User: The target is an isochorismatase-like domain-containing protein.

Target sequence: MQQQALVVIDIQNDITKNYKAVIDNINTSIDWAVDKGIPVVYIRHENLSAGTRTFKTGTRGAELAPDLKIVSDHVFTKYKGNALTSEAFAAFIEQHGIDTFYITGADATACVKSTCYNLRKSDYTVSVLSDCITSYDLKKIDDMIAYYEGKGCTIIQSEDLSA

Starting binder: QKLSDKERDEIQRLLMGDYIDIFVKSKDPGAKDKARQKILELLKANGELESMLEEDELEAVLSQ

Expert: All structures and binding effects here are predicted from modelled interfaces, not measured.

User: What verdict would you give the binder substitutions Glu10 to Asn, Leu14 to His and Glu48 to Leu?

Expert: Unfavourable; predicted binding goes down. Originally, binder Glu48 hydrogen-bonds to target His45, Leu14 rests against target Asp137, and Glu10 makes little contact. Leucine cannot form that hydrogen bond, but the variant has no reliable pose, so the cause is uncertain. The starting binder remains the working design.

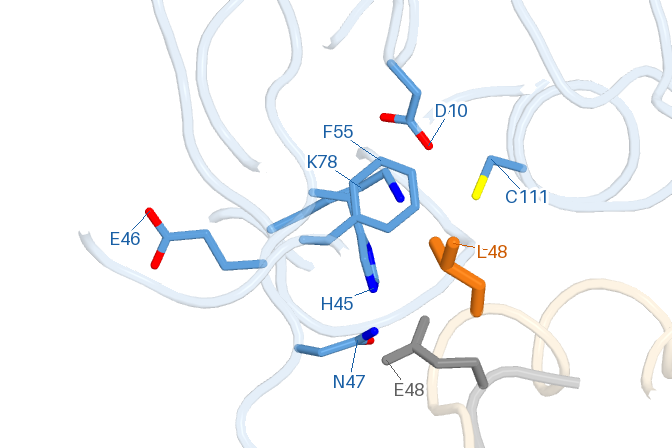
Glu48 to Leu near target His45 and Asn47, with the old side chain gray, the new one orange and target residues blue. The close-ups each come from a single predicted structure, whose polar contacts are dashed; only those that persist from model to model count as bonds in the text.

User: Does the variant with Lys6 to Tyr, Arg13 to Met and Glu48 to Asp enhance binding?

Expert: Yes, it greatly enhances predicted binding and becomes the working design. Tyr6 keeps lysine's contact with target Asp14 and adds Thr16 and Lys17. Met13 reaches target Asp107 as well as Tyr136. Asp48 trades target His45 for hydrogen bonds to Leu48, Ser49 and Thr52, suggesting that the shorter acid suits this loop. No single substitution can take the credit.

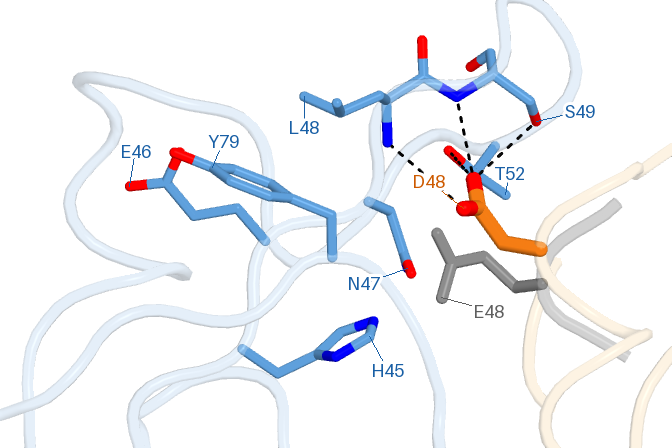
Glu48 to Asp beside target His45, Leu48, Ser49 and Thr52.

User: What's the verdict on Met52 to Asp?

Expert: Unfavourable, with far weaker predicted binding, so methionine stays. Binder Met52 lies against target Ala110 and Tyr136. The variant cannot be placed confidently, but burying a charge against these largely nonpolar groups is probably costly.

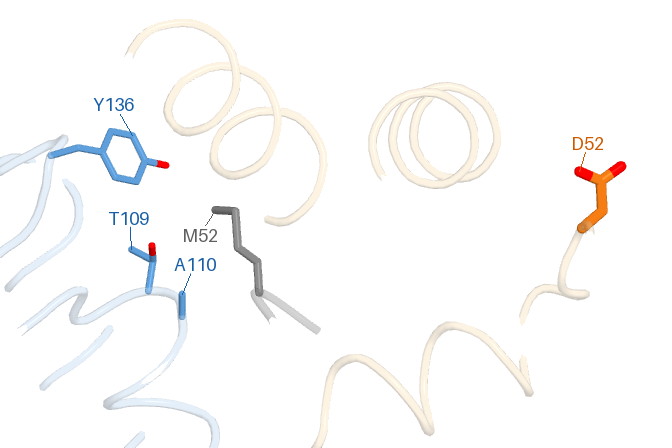
Met52 to Asp, overlaid on the earlier pose, near target Thr109, Ala110 and Tyr136.

User: Say what Ser51 to Phe does to the interaction with the target.

Expert: It loosens the modelled interaction sharply and is not kept. Binder Ser51 only grazes target Gly81, Ala110, Cys111 and Ser114. With no dependable pose for the variant, contacts cannot explain the loss.

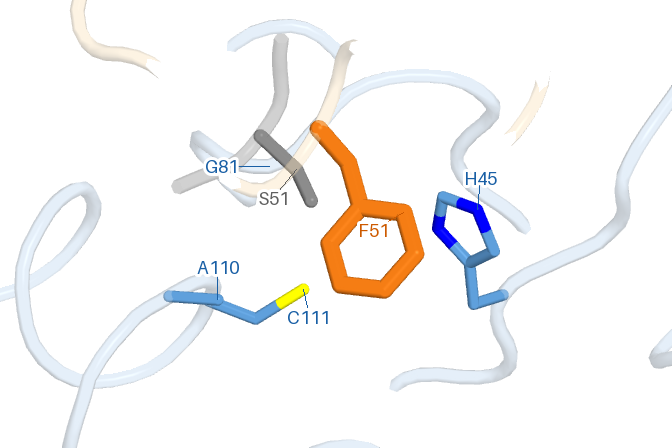
Ser51 to Phe near target His45, Gly81, Ala110 and Cys111.

User: What verdict would you give Lys32 to Arg with Ala45 to Ile?

Expert: Favourable; predicted binding goes up, and both join the working design. Binder position 32 has no stable target contact either way. Ala45 brushes target Gly51, and isoleucine also brushes Ser49 there. Such faint contacts do not explain the gain.

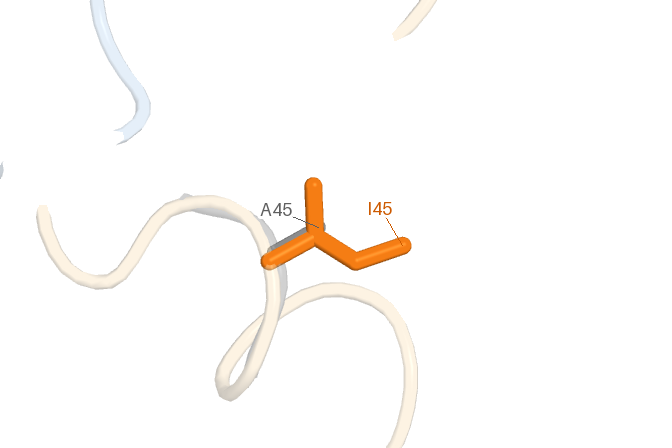
Ala45 to Ile, with no target residue close enough to draw.

User: Does the Asp9 to Pro variant enhance binding?

Expert: No, it greatly reduces predicted binding, so aspartate stays. Binder Asp9 hydrogen-bonds to the backbone of target Arg53 and Thr54, and to the Thr54 side chain. Proline merely touches that threonine. It forms none of those bonds and may also distort the binder's first helix.

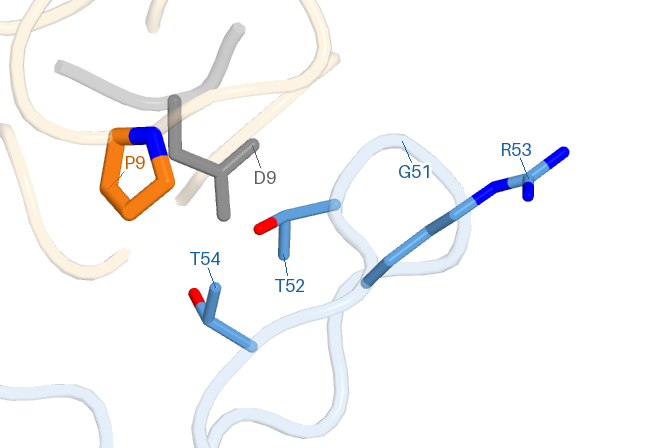
Asp9 to Pro beside target Thr52, Arg53 and Thr54.

User: What's the verdict on Glu54 to Val?

Expert: Favourable: predicted binding improves, and valine is carried forward. In this binder loop, glutamate touches target Tyr117 and hydrogen-bonds to Tyr147. Valine gives up that bond but sits against target Lys113 and Tyr117, whose hydrocarbon stem and ring plausibly suit a compact nonpolar neighbour. Binder Asp48 also gains a hydrogen bond to target His45.

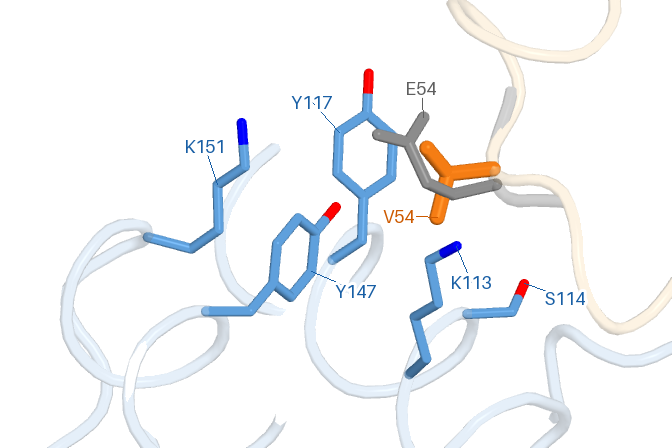
Glu54 to Val near target Lys113, Tyr117 and Tyr147.

User: Say what Tyr6 to Asn with Asp48 to Ser does to the interaction.

Expert: Nothing notable; the predicted interaction holds, and the working design is unchanged. Asn6 bonds to the backbone of target Asp14 but loses tyrosine's packing. Ser48 retains a backbone bond to target Ser49 while losing His45 and Asn47. A new hydrogen bond from binder Asp9 to target Thr52 may help compensate.

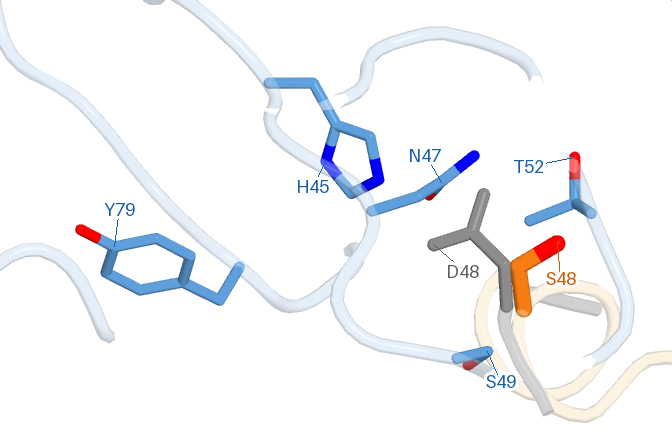
Asp48 to Ser near target His45, Asn47 and Ser49.

User: What verdict would you give Tyr6 to Ile with Met13 to Gln?

Expert: Neutral; predicted binding is flat, and neither is adopted. Ile6 still touches target Asp14, without tyrosine's hydrogen bond. Gln13 loses methionine's contact with target Asp107 but holds on to Tyr136, adding a backbone bond. Both binder positions seem to tolerate some variety.

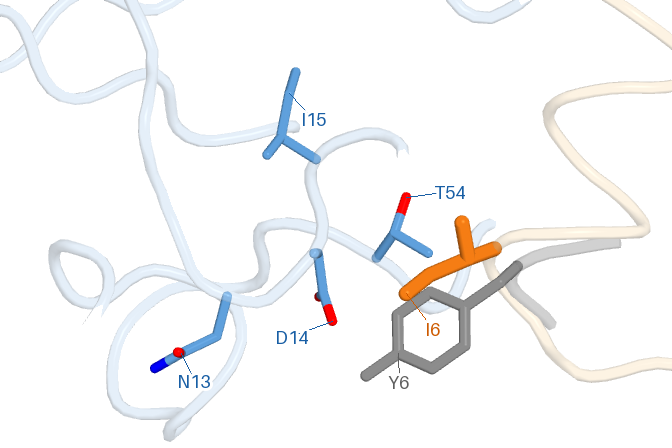
Tyr6 to Ile near target Asp14, Ile15 and Thr54.

User: Does combining Arg8 to Gln, Gly47 to Pro and Met52 to Val enhance binding?

Expert: No, it reduces predicted binding, and all are dropped. Gln8 replaces a like-charge encounter with target Arg53 by a hydrogen bond, and Pro47 meets target Ser49 more fully than glycine does. However, Val52 loses target Thr109, and binder Asp48 loses its bond to target His45. These losses may outweigh the gains, though this trial cannot separate the substitutions.

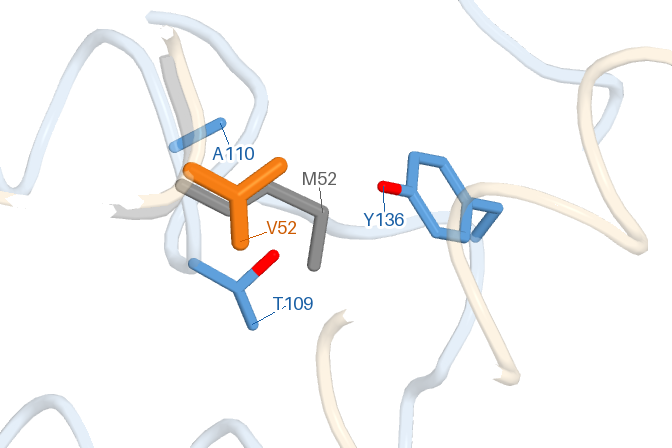
Met52 to Val near target Thr109, Ala110 and Tyr136.

User: What's the verdict on Asp18 to Glu with Glu57 to Arg?

Expert: Unfavourable, with much weaker predicted binding, so neither is kept. Binder Asp18 and Glu57 form salt bridges with target Lys140 and Lys113, respectively. Arginine could repel the latter lysine, but no trustworthy pose emerges, and the longer acid may also contribute.

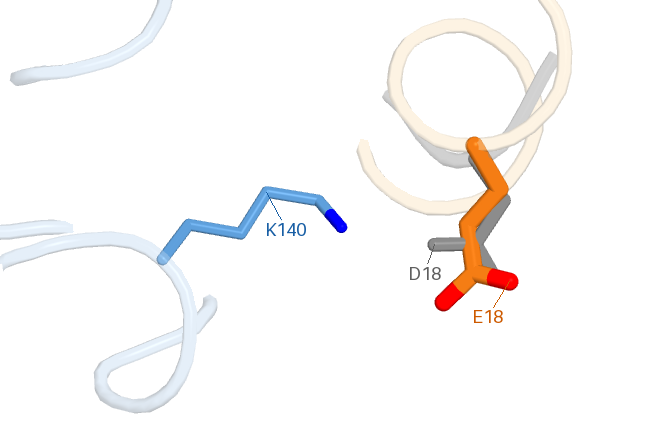
Asp18 to Glu, overlaid on the earlier pose, beside target Lys140.

User: Say what Asp9 to His, Gly47 to Pro and Ser51 to Phe do together.

Expert: They loosen the predicted interaction and are set aside. Phe51 settles against target Ala110 and Cys111, which serine only skims, and Pro47, like glycine, hardly reaches target Ser49. His9 loses aspartate's hydrogen bond to target Thr54, a plausible cost given the earlier result with proline there.

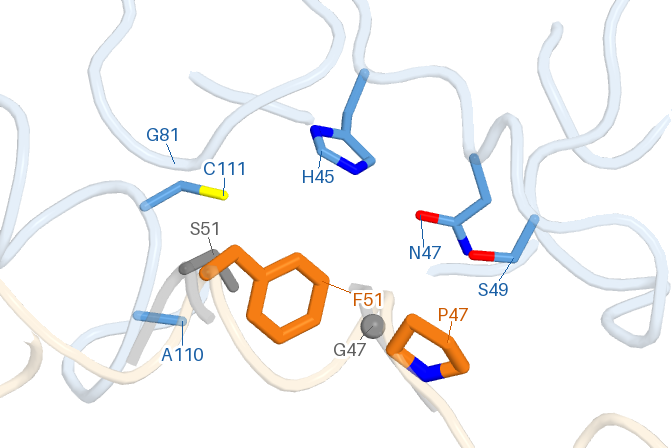
Ser51 to Phe and Gly47 to Pro near target Ser49, Ala110 and Cys111.

User: What verdict would you give Met52 to Val alone?

Expert: Unfavourable; predicted binding goes down, so Met52 remains. Valine preserves the backbone bond to target Lys113 but loses the packing against Thr109 and Ala110. Together with the aspartate result, this suggests that the position needs reach as well as nonpolar character.

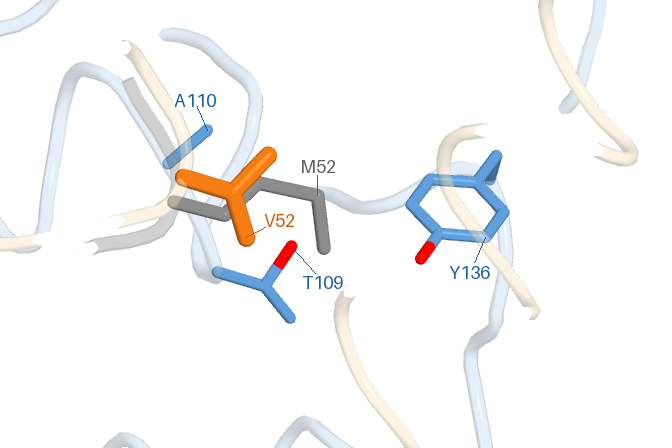
Met52 to Val beside target Thr109, Ala110 and Tyr136.

User: Does the Glu57 to Gly variant enhance binding?

Expert: No, it reduces predicted binding severely, and glutamate stays. The salt bridge to target Lys113 disappears, and glycine makes no lasting contact. Both trials that remove this acid fare badly, suggesting that the charge pair matters, although glycine may also destabilise the binder's fourth helix.

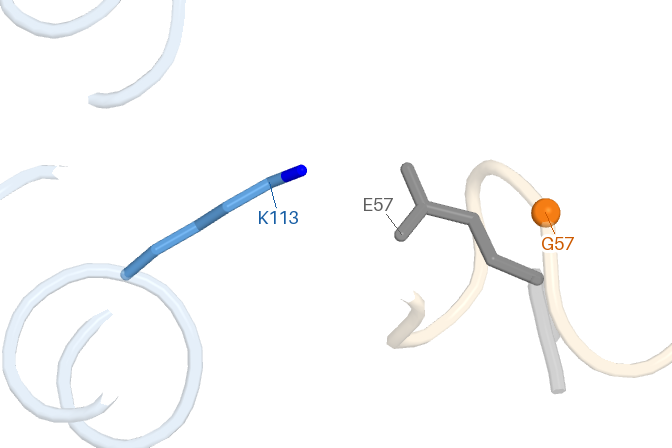
Glu57 to Gly beside target Lys113.

User: What's the verdict on Leu14 to Ile with Ser51 to Phe?

Expert: Favourable: predicted binding improves, and both enter the working design. Binder position 14 shifts from target Asp137 to Tyr136, plausibly a better partner for a nonpolar side chain. Phe51 replaces serine's glancing contacts with packing against target His45, Ala110 and Cys111. Since phenylalanine fares poorly in two earlier settings, any benefit seems to depend on the surrounding sequence, and Ile14 is untested alone.

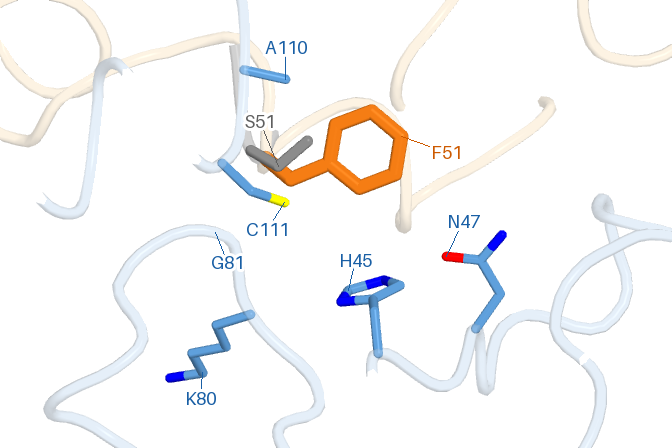
Ser51 to Phe among target His45, Ala110 and Cys111.

User: Say what Tyr6 to Asp with Glu55 to Thr does to the interaction.

Expert: It loosens the predicted interaction greatly, so neither is retained. Binder Tyr6 lies against target Asp14 and Thr16, while binder Glu55 touches target Tyr117 and hydrogen-bonds to Asn118. Both replacements make only marginal contact. Because asparagine and isoleucine appear tolerated at position 6, repulsion from target Asp14 is a likelier problem than losing the ring, though Thr55 could also be responsible.

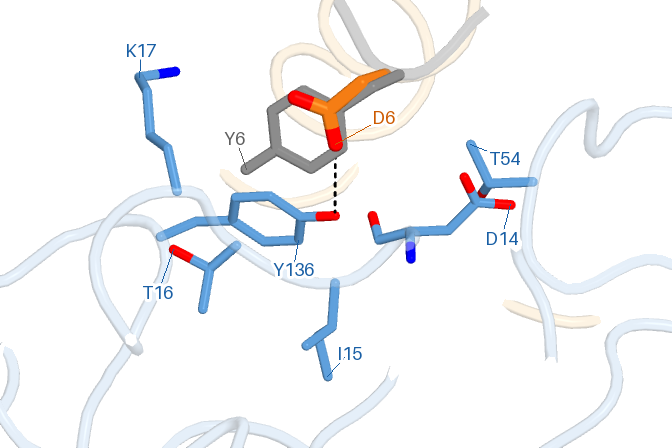
Tyr6 to Asp near target Asp14, Thr16 and Thr54.

User: Which design is best overall, and what does this target want?

Expert: The best, predicted to bind far better than the start, carries Tyr6, Met13, Ile14, Arg32, Ile45, Asp48, Phe51 and Val54.

Its sequence: QKLSDYERDEIQMILMGDYIDIFVKSKDPGARDKARQKILELLKINGDLEFMLVEDELEAVLSQ

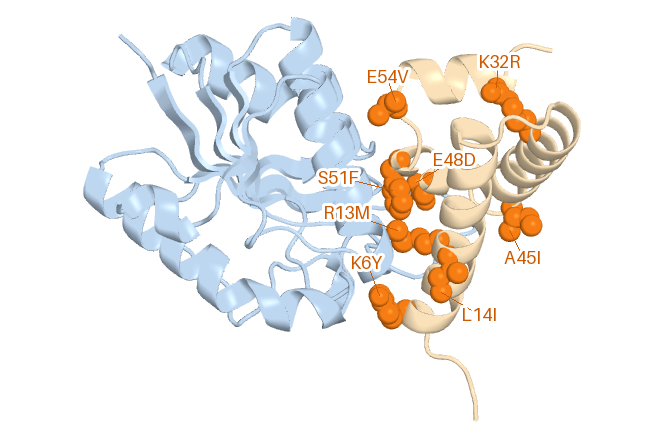
The final complex, with the target pale blue, the binder pale orange and side chains that differ from the start as orange spheres.

The predictions favour well-placed acids alongside nonpolar packing. The clearest support is for binder Asp9 hydrogen-bonding to the target's Arg53 and Thr54 loop, binder Glu57 pairing with target Lys113, and a long nonpolar side chain at binder position 52. Compact Val54 suits target Lys113 and Tyr117.

Less directly supported are binder Met13 and Ile14 against target Tyr136, binder Asp48 beside target Ser49 and Thr52, and the salt bridges from binder Asp18 and Asp21 to target Lys140. Binder positions 6, 13 and 48 allow some variation, while Phe51 appears to need a compatible background.

In the binder, the predictions argue against proline at position 9, shortening or charging Met52, and removing the acid at 57. More tentatively, they discourage histidine at 9, leucine at 48, an acid at 6 and threonine at 55.